Minibinder mutations against the terminase small subunit from Bacillota

Target sequence: MYDPLPRKAGNKLEKDRRISKEYKRIRKIYKDLPGPLLTLYEGLIERAAYMRVTLEDYEVDLDEGGYTEMFTQSINTPPYERERPVARLYNAMVKNYQVVMKQLADKLPEQSTADVSEEILRFAVGGKK

Starting binder sequence: SKIKRIALFALYHVFSFVYRNGDYDEAIAFLERLVKKYPDPKLSKFLNQIIEEVKIVKKNKLDPYESYDKLQDRIASQ

Predicted complex (target, then binder):
């Protein structure tokens, strides 16, 4: 049975380093907030950093192997196309990532700039096409 | 300060998009639409800096994350 979490993500230390760098990049967006308020955001920022790094690893796997695979139930049946497990994991993580980044975007604007943040997030999520 | 945070949010997502997709022209077009749609002078100043950086990254084939880190610090200090 194929392991849906790819072994190509590297070792745990390297992934942790990538997450720490991503966390620092996201945190700097909010660095001018008062310390107590920034502390409230730090959990969301950690989650966003983890998801971004994990999505990048899934994207490498999907670029190499595609979203589908030819599957043969038995030697006596013709193969058919099915969704790879990593494709399903990726799609679910994108949805979760959208939720977290929306929460972070909502904390950026006071009322007059909310539309700009929403447009940026729509680009970030939809711009792959 | 919140205009700056919006600009930094845009910078983050635009450079993530450029890194993942390599579609520099689409990123520039998106930022230009934002400048036209939201004509705040302070926001436009930051967004135009981001546009110029994406153009430099494209032309000189720079590492997007190295360019991102430098520009983020520059905008944050403004």
């Amino acid at each position: 049975m194929y392991d849906p979490l790819p072994r190509k993500a590297g070792n745990k230390l390297e992934k942790d380093r990538r997450i720490s760098k991503e966390y620092k990049r996201i945190r700097k967006i909010y660095k001018d907030l008062p310390g107590p308020l920034l502390t409230l955001y730090e959990g969301l920022i950690e989650r966003a950093a983890y998801m971004r790094v994990t999505l990048e690893d899934y994207e490498v796997d999907l670029d190499e192997g595609g979203y589908t695979e030819m599957f043969t139930q038995s030697i006596n049946t013709p193969p058919y196309e099915r969704e790879r497990p990593v494709a399903r994991l990726y799609n679910a993580m994108v949805k979760n990532y959208q939720v977290v980044m929306k929460q972070l975007a909502d904390k950026l604007p006071e009322q007059s700039t909310a539309d700009v943040s929403e447009e940026i997030l729509r680009f970030a999520v939809g711009g792959k096409k | 300060s919140k205009i700056k945070r919006i600009a930094l949010f845009a910078l983050y997502h635009v450079f993530s998009f450029v890194y993942r997709n390599g579609d520099y022209d689409e990123a520039i077009a998106f930022l230009e639409r934002l400048v036209k749609k939201y004509p705040d002078p302070k926001l436009s100043k930051f967004l135009n800096q981001i546009i110029e950086e994406v153009k430099i990254v494209k032309k000189n084939k720079l590492d997007p994350y190295e360019s991102y880190d430098k520009l983020q610090d520059r905008i944050a200090s403004q």

All structures and binding effects described here are computational predictions, not laboratory measurements.

Trial 1. Here's the deal with the binder's Phe17 to Tyr and Asn21 to Leu: the variant is predicted to bind worse than the starting design, which remains the baseline. Phe17 rests against target Phe123 and Gly127, while Asn21 only grazes Gly127 and Lys128. The variant cannot be placed reliably, so either the added hydroxyl or the greasier loop residue could be responsible.

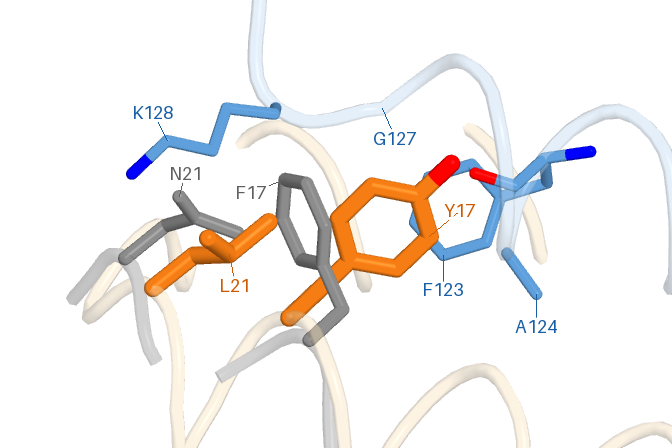
Phe17 to Tyr and Asn21 to Leu overlaid on the baseline pose near target Phe123 and Gly127, with old side chains gray, new ones orange and target residues blue. Throughout, dashed lines are the polar contacts of just the one model drawn; the description keeps to bonds found in a majority of the models.

Trial 2. The takeaway for Arg5 to Asn: predicted binding improves greatly, making this the baseline. Arg5 forms a salt bridge with target Asp32 and lies against Leu33 and Leu108, whereas Asn5 only brushes this area. Binder Phe9 gains target Ser117 and binder Arg20 gains Glu59, though binder Phe17 loses Gly127. The shorter side chain may let the first helix seat better, outweighing the lost bridge.

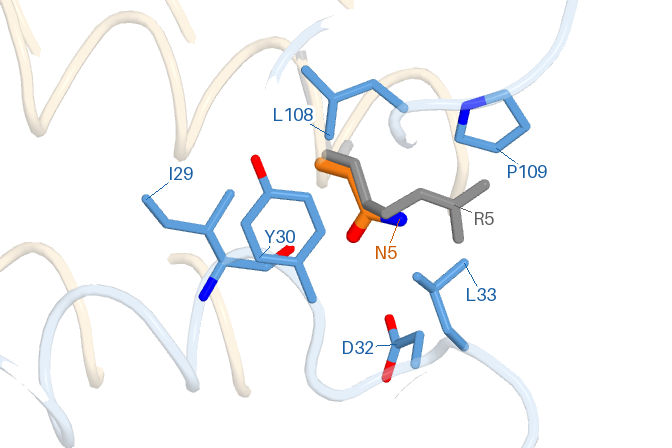
Arg5 to Asn, with target Asp32, Leu33 and Leu108.

Trial 3. For Tyr65 to Lys, the predicted call is much weaker binding, and the baseline stands. Tyr65 lies against target Arg25 and hydrogen-bonds to Glu56, but the lysine variant has no dependable pose. Lysine probably suffers from lacking the ring and bringing a positive charge near Arg25.

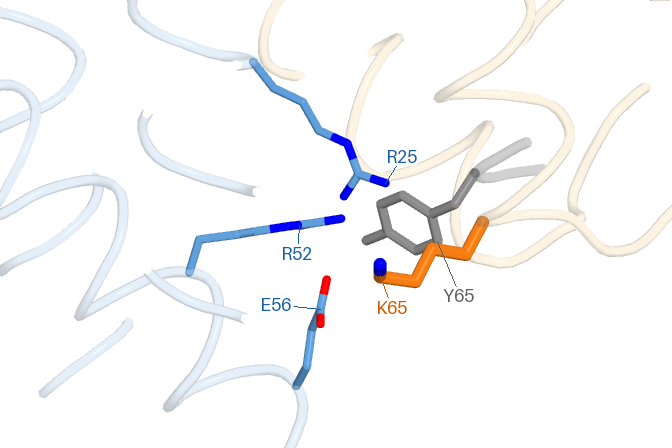
Tyr65 to Lys overlaid on the baseline pose, with target Arg25 and Glu56.

Trial 4. The His13 to Arg variant is predicted to bind far worse and is dropped. His13 sits among target Met101, Ile120 and Ala124. With arginine, the docking becomes uncertain, plausibly because a long, charged side chain suits this nonpolar patch poorly.

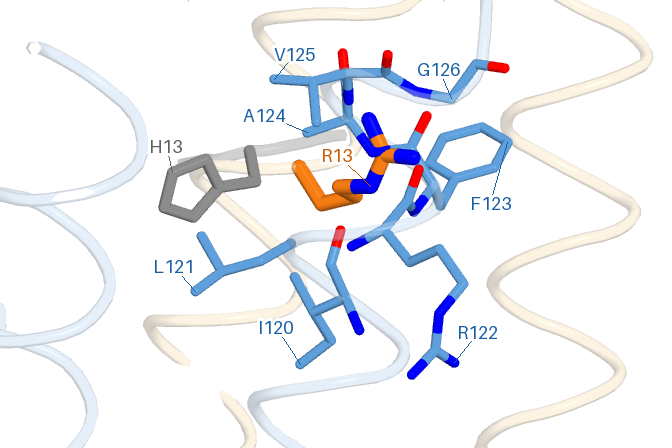
His13 to Arg overlaid on the baseline pose, with target Ile120 and Ala124.

Trial 5. The takeaway for Phe9 to Tyr: predicted binding deteriorates sharply, so Phe9 stays. Its ring nestles among target Ala105, Leu108, Ser117 and Ile120. Tyrosine adds only a hydroxyl, yet no reliable complex emerges. This mostly hydrophobic pocket likely lacks the room or a hydrogen-bond partner for it.

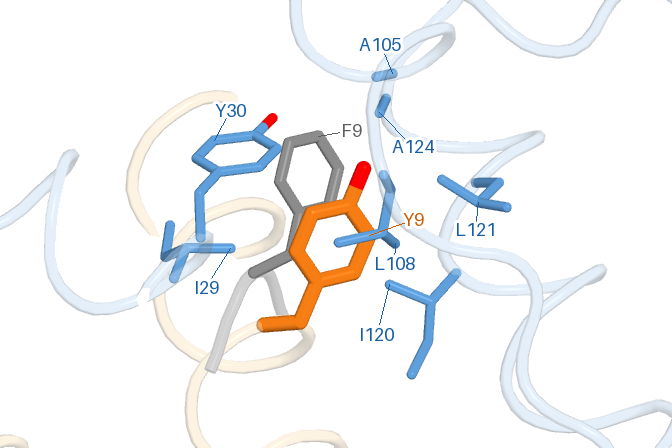
Phe9 to Tyr, with target Ala105, Leu108 and Ile120.

Trial 6. For Leu8 to Ile with Phe30 to Val, the predicted call is greatly reduced binding, and neither is kept. Leu8 touches target Ile29, and Phe30 covers Glu119, Ile120 and Phe123. The variant's placement is unresolved. Losing the large ring is a plausible cause, but the two mutations cannot be separated.

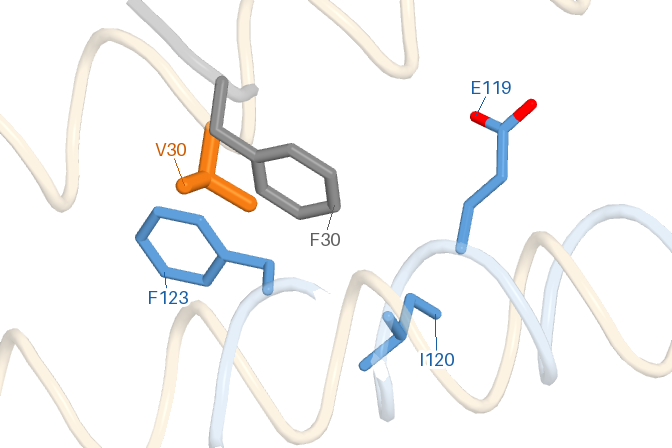
Phe30 to Val overlaid on the baseline pose, with target Glu119, Ile120 and Phe123.

Trial 7. Here's the deal with Asp69 to Asn: the variant is predicted to bind much worse, leaving the baseline unchanged. Asp69 forms salt bridges with target Lys21 and Arg25, and the asparagine variant finds no convincing pose. Since the two side chains are nearly the same size, the negative charge appears to be what matters.

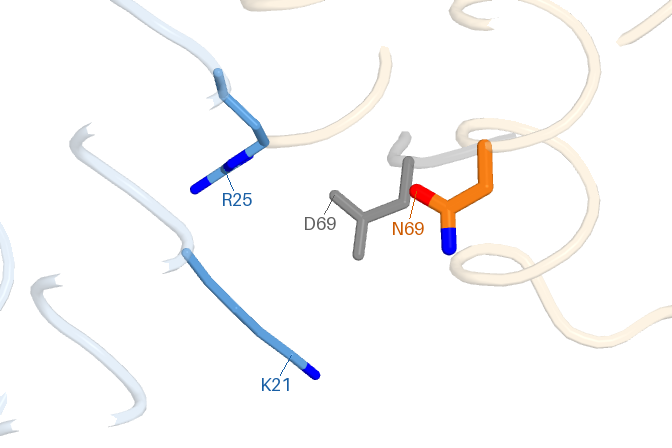
Asp69 to Asn, with target Lys21 and Arg25.

Trial 8. The takeaway for Lys2 to Ser with Asn5 to Arg: predicted binding deteriorates, and both are discarded. Ser2 still touches target Pro109 and Glu110 but lacks lysine's salt bridge to Glu110. Arg5 regains its bridge to Asp32 and hydrogen-bonds to the Leu108 backbone, while binder Phe9 loses target Ser117. The result agrees with trial 2, although Ser2 may also contribute.

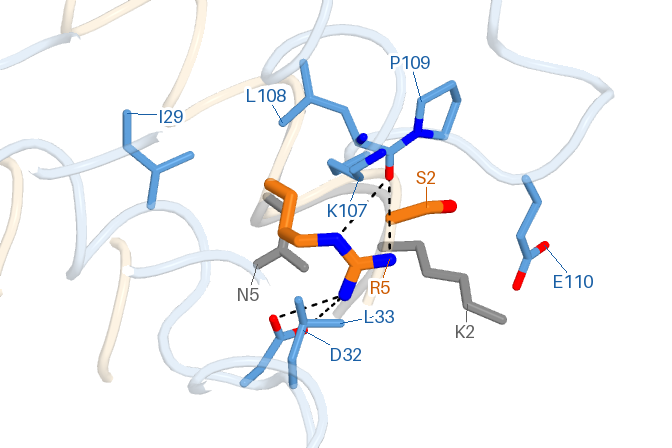
Lys2 to Ser and Asn5 to Arg, with target Asp32, Leu108 and Glu110.

Trial 9. For Glu26 to Ser with Asp73 to Glu, the predicted call is far weaker binding, so the baseline stays. Glu26 merely skims target Phe123, and Asp73 forms a salt bridge with Lys28. The variant has no trustworthy pose. Glutamate's extra length might misalign the bridge, or serine might weaken the binder's second helix.

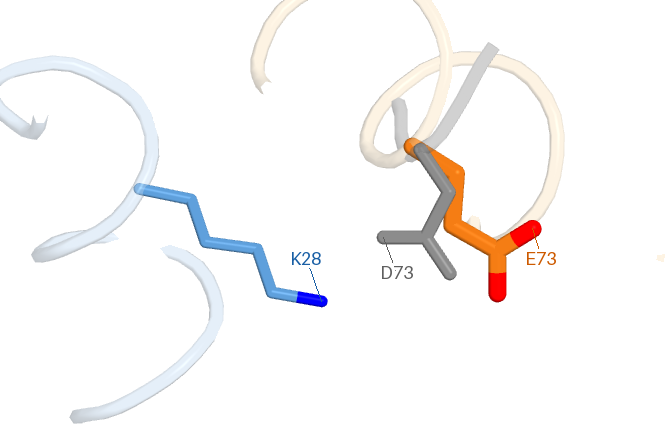
Asp73 to Glu overlaid on the baseline pose, with target Lys28.

Trial 10. The variant with Val14 to Ala and Ser16 to Asp is predicted to bind about the same and is not adopted. Either residue at position 14 just grazes target Phe123. Asp16 turns a faint contact with target Arg52 into a salt bridge, and binder Phe17 and Asn21 gain Gly127 and Lys128. However, binder Phe9, His13 and Arg20 lose target Ser117, Met101 and Glu59, respectively, which may cancel those gains.

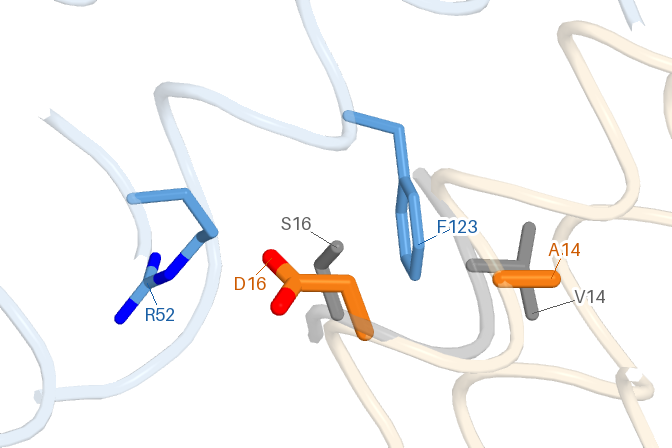
Val14 to Ala and Ser16 to Asp, with target Arg52 and Phe123.

Trial 11. The takeaway for Ala10 to Val: predicted binding improves, and this becomes the baseline. Both residues contact target Ile120, but valine presumably fills the space beside it better. Binder Phe9 now reaches target Met101 and binder Tyr65 settles against Glu56, while binder His13 loses Ala124.

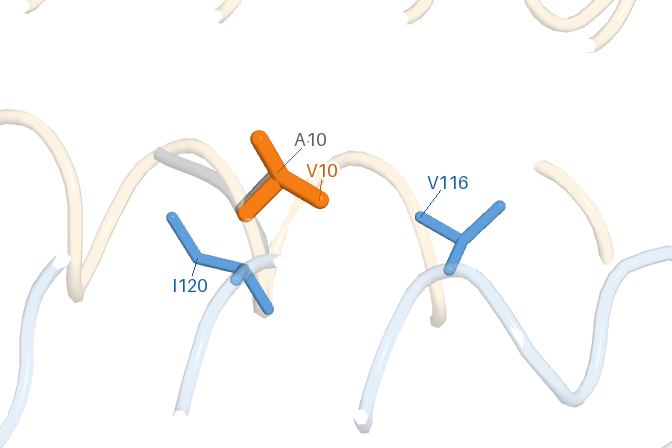
Ala10 to Val, with target Val116 and Ile120.

Trial 12. For Ile6 to Leu with Leu8 to Met, the predicted call is stronger binding, and both join the baseline. Position 6 still meets target Thr113 and Val116, position 8 still meets Ile29, and binder Tyr65 eases away from Glu56. These contacts do not explain the gain. Leucine's greater preference for helices than isoleucine's is one possibility.

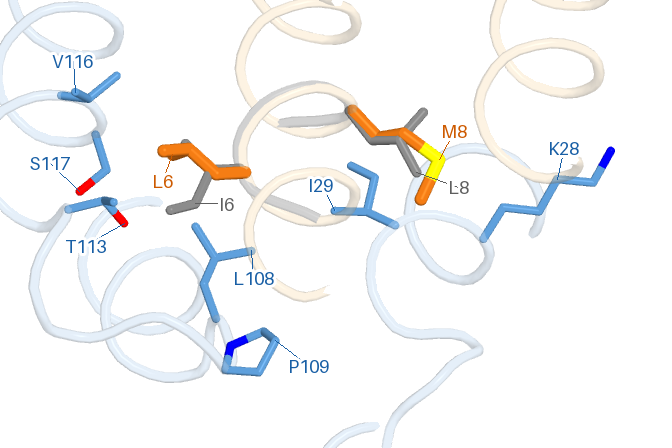
Ile6 to Leu and Leu8 to Met, with target Ile29, Thr113 and Val116.

Trial 13. Here's the deal with Ser16 to Glu and Glu26 to Tyr: the variant is predicted to bind far worse and is set aside. Glu16 replaces serine's hydrogen bond to target Arg52 with a salt bridge, and Tyr26 leans on Phe123, which Glu26 hardly reaches. Binder Tyr12 gains target Tyr97 and Met101, but binder Asn5, Phe9 and His13 lose Pro109, Ser117 and Leu121, respectively. The larger side chains may shift the first helix, though neither is tested alone.

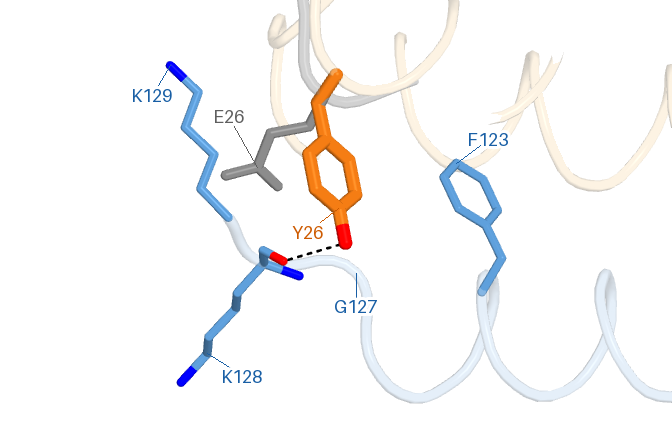
Glu26 to Tyr, with target Phe123, Gly127 and Lys128.

Trial 14. The takeaway for Val14 to Ala with Tyr19 to Asn: predicted binding improves, and both are carried forward. Position 14 stays at the fringe of target Ile120. Tyr19 rests against target Glu56, whereas Asn19 scarcely touches it, and binder Tyr65 regains its close contact there. Removing one ring may make room for the other, but Ala14 could share the credit.

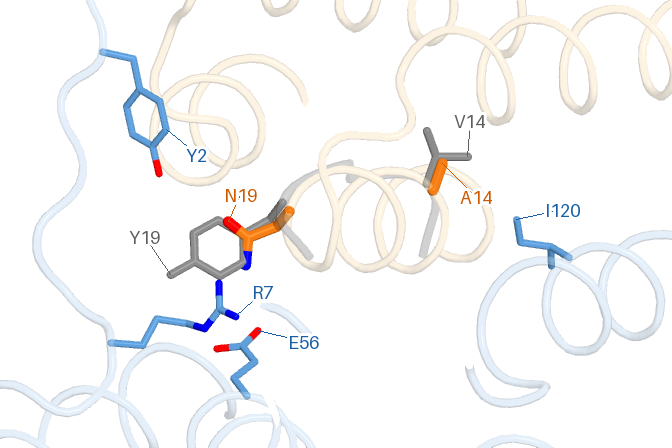
Val14 to Ala and Tyr19 to Asn, with target Glu56 and Ile120.

Trial 15. For Leu34 to Pro with Pro64 to Ile, the predicted call is reduced binding, and the baseline is retained. Leu34 contacts target Glu119, but Pro34 does not, and binder Lys37 and Tyr38 also loosen from it. Position 64 has no consistent target contact either way, though neighboring Tyr65 slips from target Glu56. Proline probably distorts the binder's second helix, although an effect of Ile64 cannot be excluded.

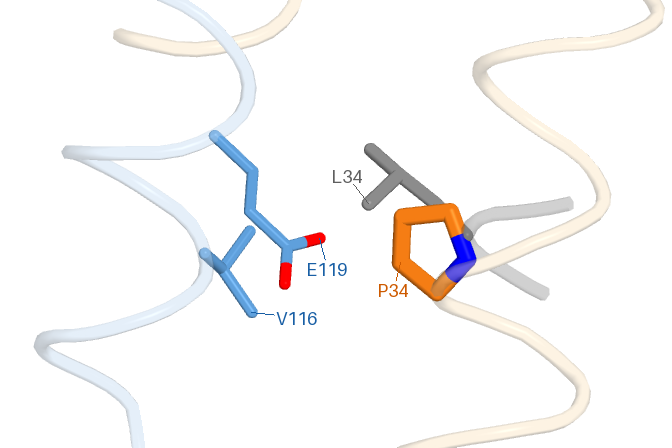
Leu34 to Pro, with target Val116 and Glu119.

Trial 16. The Met8 to Leu variant is predicted to bind about the same, so Met8 stays. Both side chains lie against target Ile29, and binder Tyr65 loses some contact with Glu56. This tolerance suggests that Leu6 supplies most of the gain in trial 12.

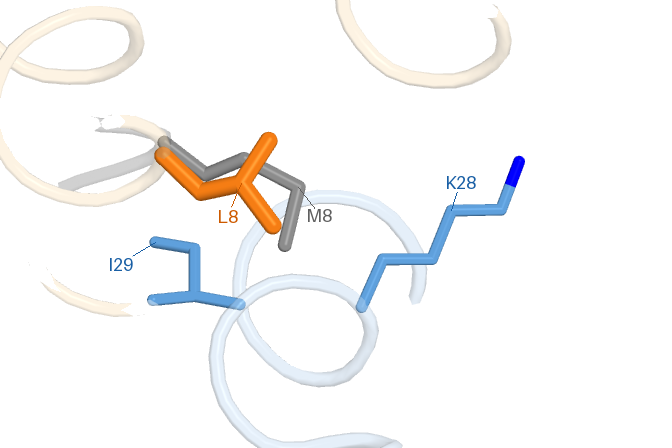
Met8 to Leu, with target Lys28 and Ile29.

The best design is the trial 14 variant, which is predicted to bind far better than the start and has a confidently modelled interface. It carries Arg5 to Asn, Ile6 to Leu, Leu8 to Met, Ala10 to Val, Val14 to Ala and Tyr19 to Asn.

Final binder sequence: SKIKNLAMFVLYHAFSFVNRNGDYDEAIAFLERLVKKYPDPKLSKFLNQIIEEVKIVKKNKLDPYESYDKLQDRIASQ

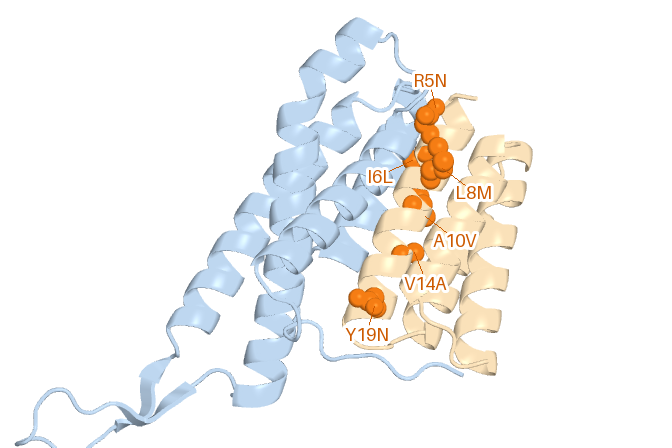
The final complex, with the target pale blue, the binder pale orange and side chains that differ from the start as orange spheres.

The predictions favor a binder whose first helix fits closely against the target's hydrophobic surface around Met101, Leu108 and Ile120. Phe9 and His13 anchor it, supported by Leu6, Val10 and either methionine or leucine at position 8. Binder Phe17 and Phe30 cover target Phe123, while binder Leu34, Lys37 and Tyr38 meet target Glu119. At position 5, the compact asparagine is preferred over arginine and hydrogen-bonds to the target's Ile29 backbone in the final model.

Along the target's basic patch, the predictions favor binder Tyr65 between Arg25 and Glu56 and a negative charge at position 69 facing Lys21 and Arg25. Binder Asp73 extends this pairing to Lys28.

Changes to avoid are a hydroxyl on binder Phe9, arginine at 13, lysine at 65, neutralizing Asp69 and, probably, shrinking Phe30 or placing proline at 34. Extra salt bridges to target Asp32 or Arg52 bring no predicted gain in these variants, where they coincide with lost contacts along the binder's first helix.